# Mutating a nanobody against a Bacillota group-specific protein

The target is a group-specific protein from Bacillota: MKFYIGSGMKNSRLVQYYAGILKKNGWQQTYDWTVHVNQEVSARDICGYAEAEKQGIADSDAVILLLPAGRGSHVELGMALAWNKKIYLCTSNREDFSIENTVAFYELPQVVRLTGTADENLKRIMEG

The starting nanobody, numbered sequentially along its chain: EVQLVESGGGLVQAGGSLRLSCVASGIDLGEFIMAWYRQPPGNERDWVATIGRRLTSYADSVKGRFTVSRDNAKNTLYLQMNSLEPEDTATYYCWDPNNNIWGQGTLVTVSS

Predicted structure:
């Protein structure tokens, strides 16, 4: 099973935790953007980083998005939806899916919404 | 240790063609995302192309002229450059984004 994990840059440690558990269970990460979190990025480099992220989603079987996440992760959700990927949208805060806070695209049947701990969510993802 | 070594650069006249190679060791290129960048003299580096398992993408400035490919049996990434222009003059680097490893680069000079 090939996977891509998206989230905000402040969530890079949680992304690495999810990725580590999945890799230990035989899953293959398509692209690890967290390798670049502490690097200076010029405006000229941004295209290359964006292309690697896009390719990472395209190559995956499953896209895992960890909330809270930024605008980039919502673009990633859009690509995952359009490419008919298996989608797991994970949060520790159930209010992210309340009527006041949800995004219409979160509610599509293709999106598996998970509100447990990281370990509970990972168990659900690997059961699949 | 992961290493990337580019070769195939040189002096070529405008309109000419050149093929660059990037040989990887310590990692299997396989299905992993790889990219080409270039750094024109006196300028910052620019993204050129990215190849993944399903998609290949190019900068607008090279579309239709450059082709990225790979040969997994030789663990080698290629950049075929056709219809070269003087503005293609640069040091060309291959990049492994997952390990954040760059090659040493190979210089391409396109004369008018």

All structures and outcomes here reflect a model's predictions, and none is measured in a laboratory.

## Round 1: E31K, I33V, T50Y, L55R

How does the starting nanobody fare with these mutations in CDR1 and CDR2?

Prediction: It ranks far lower, and the mutations are dropped. Originally, binder E31 forms a salt bridge with target K2, I33 rests against target Y31, A52 and Q55, and T50 and L55 also meet Q55. The variant cannot be placed reliably, so no single cause stands out.

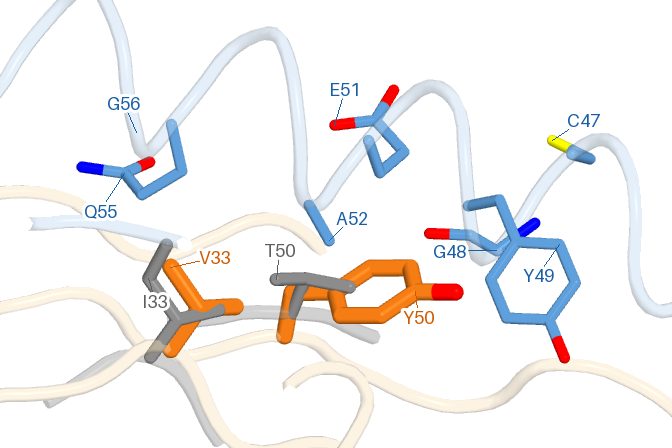
Binder I33V and T50Y near target E51, A52 and Q55, with old side chains gray, new ones orange and target residues blue. Throughout, dashed lines are the polar contacts of just the one model drawn; the text follows the consensus of the predictions, so the two can differ.

## Round 2: T50Y, G52R

What happens when two small CDR2 residues become large?

Prediction: The modelled interface deteriorates sharply, and the starting design stays. Binder T50 lies against target Q55, while G52 grazes Q55 and D59. Tyrosine and arginine may crowd this helix, though the variant's position is too uncertain to tell.

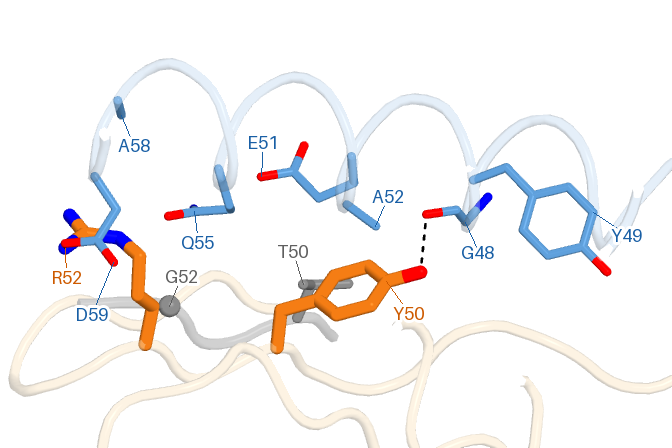
Binder T50Y and G52R beside target Q55 and D59.

## Round 3: R54Y, S57R, W95M, P97L

Does changing CDR2 and CDR3 together help?

Prediction: The variant is far inferior by the score and is discarded. Binder R54 and S57 originally hydrogen-bond to target D59 and E51, respectively. Binder W95 leans on target H36 and Y49, and P97 on Y31 and A52. Trading these two rings for flexible side chains may loosen the fit, but no dependable arrangement emerges.

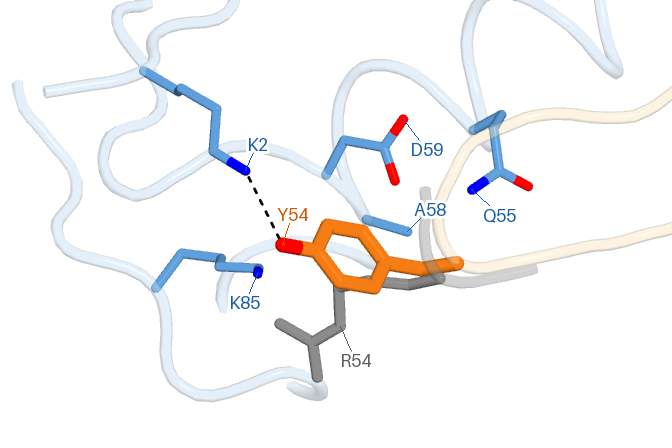
Binder R54Y near target A58, D59 and K85.

## Round 4: I33L, G52S, S57N, N99D

Are modest changes across all three loops tolerated?

Prediction: They are expected to impair binding severely and are not kept. Binder N99 only brushes target V35, but I33, G52 and S57 all meet the helix carrying target E51 and Q55. Even small shape changes may matter there, although the new contacts are unresolved.

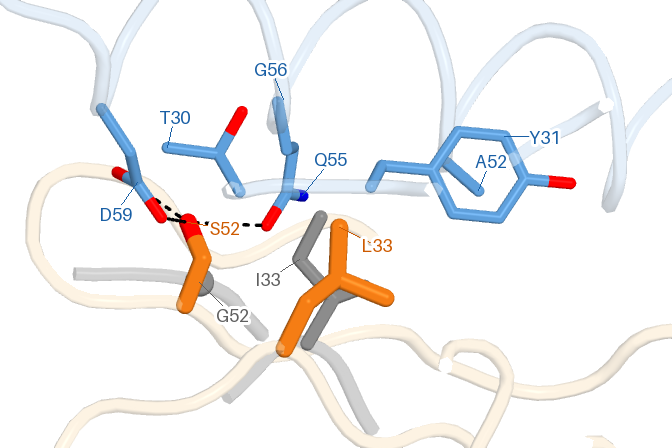
Binder I33L and G52S near target Y31, A52, Q55 and D59.

## Round 5: E31N, F32Y, R53E, N98G

What follows from mutations that include a charge reversal in CDR2?

Prediction: The modelled interface improves, making this the best design so far. The salt bridge to target K2 passes from binder E31 to E53, which retains a backbone hydrogen bond to target D59 despite their like charges. Glutamate plausibly suits the lysine better than arginine does.

Binder N31 and Y32 make no lasting contact, and G98 gives up the asparagine's hydrogen bonds to the backbone of target T30 and D32. Elsewhere, binder Y37 gains a hydrogen bond to the target G48 backbone. The credit belongs to the whole set.

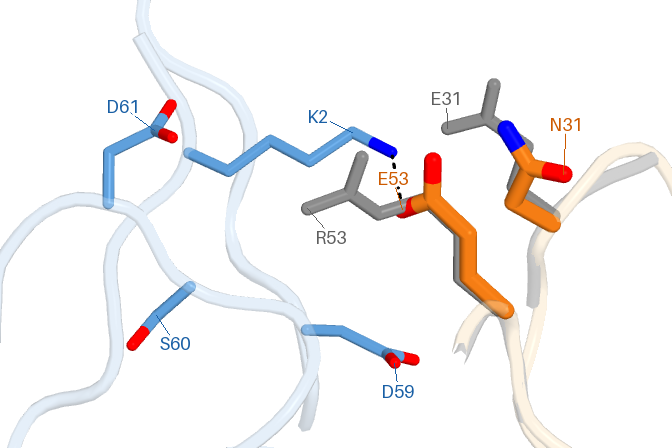
Binder R53E and E31N near target K2 and D59.

## Round 6: N31Q, E53N, R54W, W95L

How does the round 5 design respond to a set that removes two CDR2 charges?

Prediction: It becomes a much poorer predicted binder, so the set is dropped. Binder E53 and R54 form salt bridges with target K2 and D61, respectively, which neutral replacements cannot supply. Leucine also offers less surface than binder W95 lays against target G48 and Y49. These explanations are tentative, since the variant finds no clear placement.

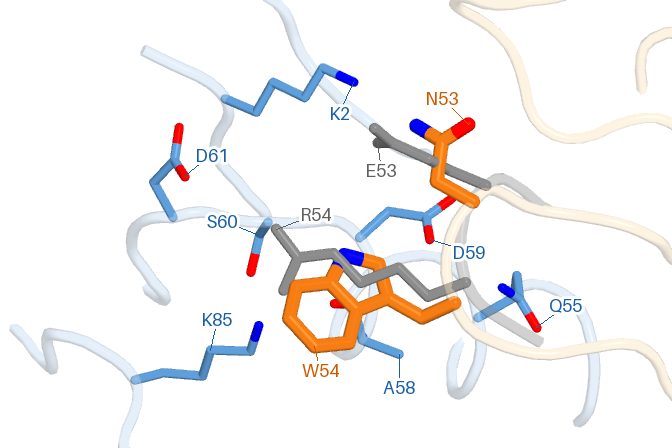
Binder R54W and E53N near target K2, D59 and D61.

## Round 7: N31A, R54F

Do alanine in CDR1 and phenylalanine in CDR2 make a useful pair?

Prediction: The pair ranks far lower and is rejected. Binder A31 gains a backbone hydrogen bond to target Q28, and F54 keeps the backbone bond and side-chain contact with target D59. However, arginine's salt bridge to target D61 and hydrogen bond to the A58 backbone disappear. Those losses probably outweigh any relief from repulsion by target K85.

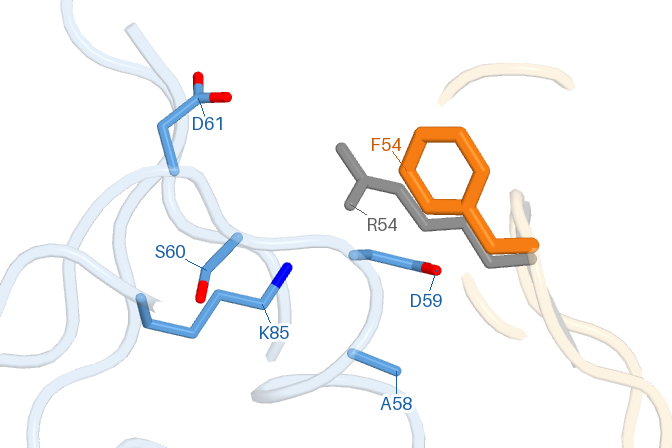
Binder R54F among target A58, D59, D61 and K85.

## Round 8: E53A, R54F, L55F, G98N

What if CDR2 becomes more hydrophobic while CDR3 regains its asparagine?

Prediction: Modelled binding is greatly impaired, and the round 5 design stays. Neither salt-bridging residue, binder E53 or R54, survives. Phenylalanine also adds bulk where binder L55 meets target Q55, A58 and W83. The variant's own contacts cannot be read reliably.

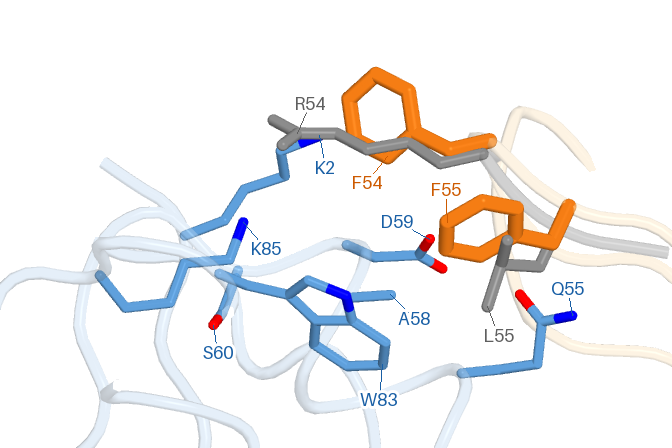
Binder R54F and L55F near target Q55, D59 and W83.

## Round 9: E53Y, S57N

Can other polar residues serve at these two CDR2 positions?

Prediction: The result is far inferior by the score and is set aside. Tyrosine lacks the charge that binder E53 presents to target K2, and asparagine may be too long to reproduce the hydrogen bond from binder S57 to target E51. Either could explain why no settled complex appears.

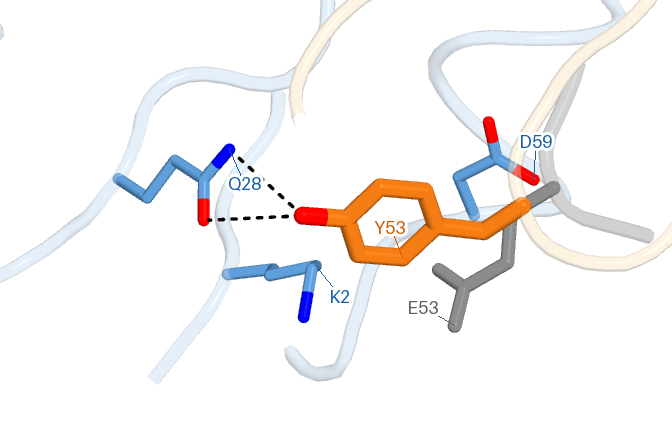
Binder E53Y near target K2, Q28 and D59.

## Round 10: I33F, G52R, S57T, G98D

How do larger side chains in all three loops fare?

Prediction: The modelled interface deteriorates greatly, and none is kept. Binder I33 sits against target A52 and Q55, with G52 close to Q55, so added bulk may obstruct docking. Aspartate at binder position 98 could also repel target D32. The variant's placement is too doubtful to check either idea.

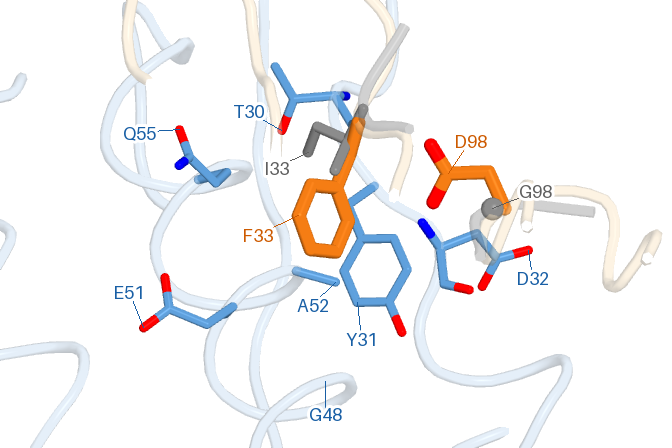
Binder I33F and G98D, overlaid on the earlier design's pose, near target Y31, D32, A52 and Q55.

## Round 11: G52L, R54N, S57R, G98E

What comes of moving an arginine along CDR2 and replacing two glycines?

Prediction: This is a far poorer predicted binder, and it goes no further. Binder R57 might seem a good partner for target E51, but it replaces a serine already bonded there, while N54 lacks the charge to pair with target D61. No trustworthy pose is available to separate these effects from those of the glycine replacements.

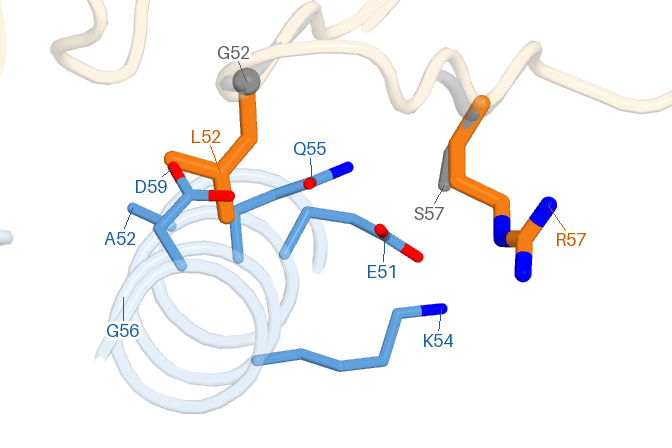
Binder S57R and G52L, superimposed on the earlier design's pose, near target E51, Q55 and D59.

## Round 12: E53R, R54Y, S57Q, N100Y

Does restoring R53 work alongside these other mutations?

Prediction: The combination ranks much lower, leaving the round 5 design in place. Binder R53 would bring a positive charge toward target K2. The other mutations replace binder R54, S57 and N100, whose polar partners include target D61, E51 and Q39, respectively. The new arrangement is uncertain, so the cause remains open.

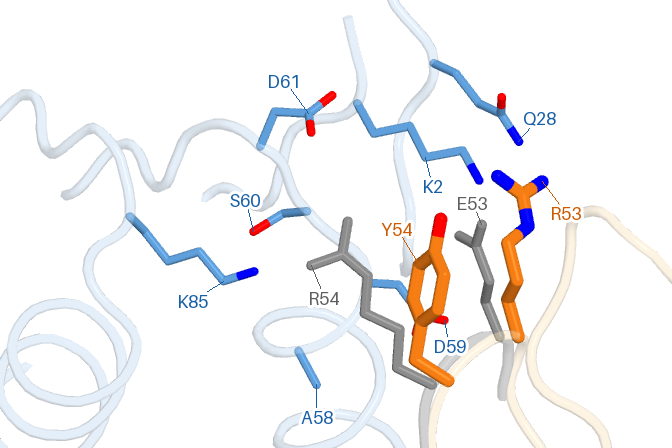
Binder R54Y and E53R, laid over the earlier design's pose, near target K2, D59 and D61.

## Round 13: G52A, E53G, L55D, P97A

What happens when CDR2's glycine and acid shift along the loop and CDR3 loses its proline?

Prediction: The mutations are predicted to impair binding heavily and are discarded. The binder loses its acidic partner for target K2 and the ring that rests on target Y31 and A52. Binder D55 would also put a charge near nonpolar target A58 and W83, though the model cannot position the variant with confidence.

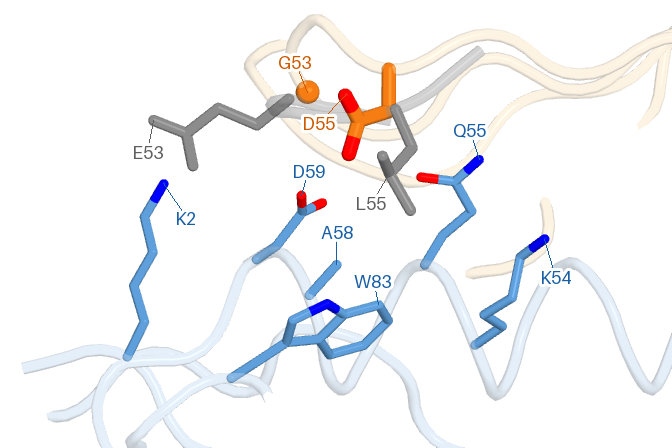
Binder L55D and E53G, mapped onto the earlier design's pose, near target K2, A58 and W83.

## Round 14: L55G, G98N

What is the effect of adding a glycine to CDR2 and removing one from CDR3?

Prediction: The variant is superior by the score and becomes the best design so far. Binder N98 regains hydrogen bonds to the backbone of target T30 and D32, along with contact with Y31. Binder G55 only skims target Q55 and D59, giving up leucine's contacts with A58 and W83.

Meanwhile, binder R54 gains hydrogen bonds to the backbone of target D59 and S60. Glycine may let CDR2 settle more favorably, but neither mutation is tested alone.

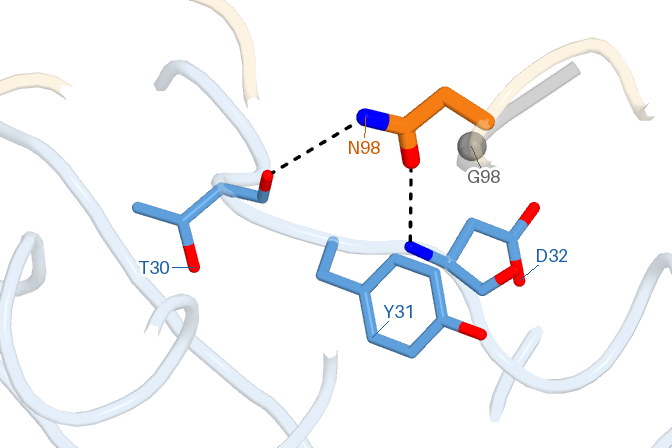
Binder G98N beside target T30, Y31 and D32.

## Round 15: G52S, P97L

Can the round 14 design accommodate serine in CDR2 and leucine in CDR3?

Prediction: Its modelled interface deteriorates badly, so both mutations are dropped. Binder G52 may have little spare room beside target Q55 and D59. Binder P97 fits against target Y31 and A52, and its rigidity may support its backbone hydrogen bond to H36. The variant has no reliable pose to show which matters more.

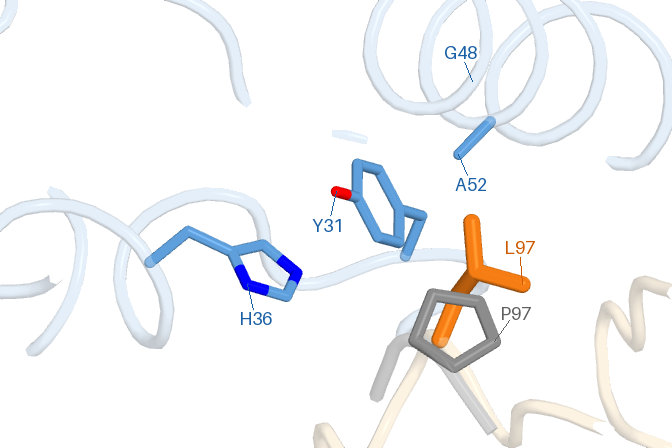
Binder P97L near target Y31, H36 and A52.

## Round 16: D28I, Y32K, N98G, N99R

How does a more positively charged set in CDR1 and CDR3 perform?

Prediction: It yields a better predicted binder and is carried forward. Binder I28 and K32 make no persistent target contact, and R99 only grazes target V35. Binder G98 again gives up the hydrogen bonds to target T30 and D32, while W95 recovers contact with target G48. These contacts do not readily explain the gain, though they suggest that N98 is dispensable.

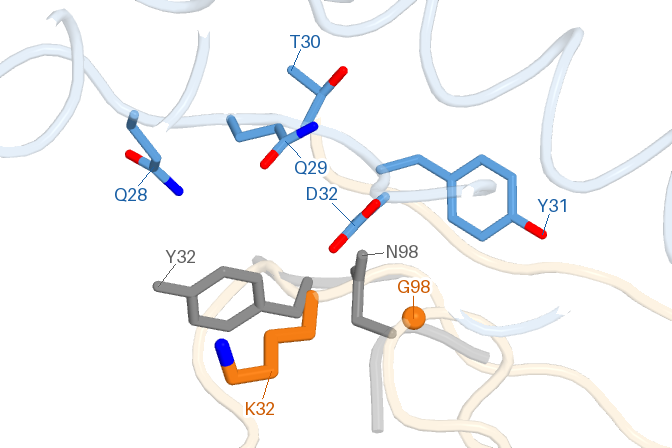
Binder N98G and Y32K near target Q28, Y31 and D32.

## The design with D28I, E31N, F32K, R53E, L55G, N98G and N99R

The round 16 design is the best overall. It ranks far higher than the start, with moderate confidence in its modelled interface.

Its sequence is: EVQLVESGGGLVQAGGSLRLSCVASGIILGNKIMAWYRQPPGNERDWVATIGERGTSYADSVKGRFTVSRDNAKNTLYLQMNSLEPEDTATYYCWDPGRNIWGQGTLVTVSS

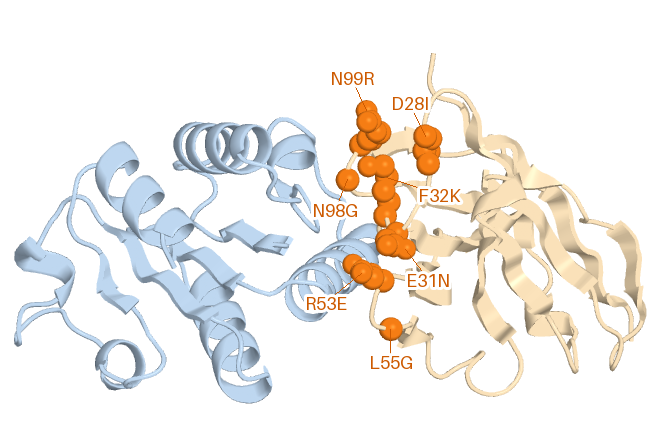
The final complex, with the target pale blue, the binder pale orange and side chains that differ from the start as orange spheres.

## What the target wants

The predictions favor a charge pair in CDR2: acidic binder E53 for target K2, and basic R54 for target D61 and the neighboring backbone. Along the target helix, they favor branched, nonpolar I33 against A52 and Q55, compact T50 against Q55, and small, polar S57 bonded to E51. In CDR3, binder W95 and P97 supply rings against target Y49 and Y31, while N100 hydrogen-bonds to target Q39.

The unmutated framework also contributes, with binder Y37 and W47 meeting target G48, and R45 pairing with target D45. Glycine is accommodated at binder position 55, and either glycine or asparagine at 98.

The changes to avoid are enlarging binder G52, removing the E53 or R54 charge, and replacing I33, T50, S57, W95 or P97. Every variant that does so ranks far lower, but each carries several mutations, so these preferences remain inferences.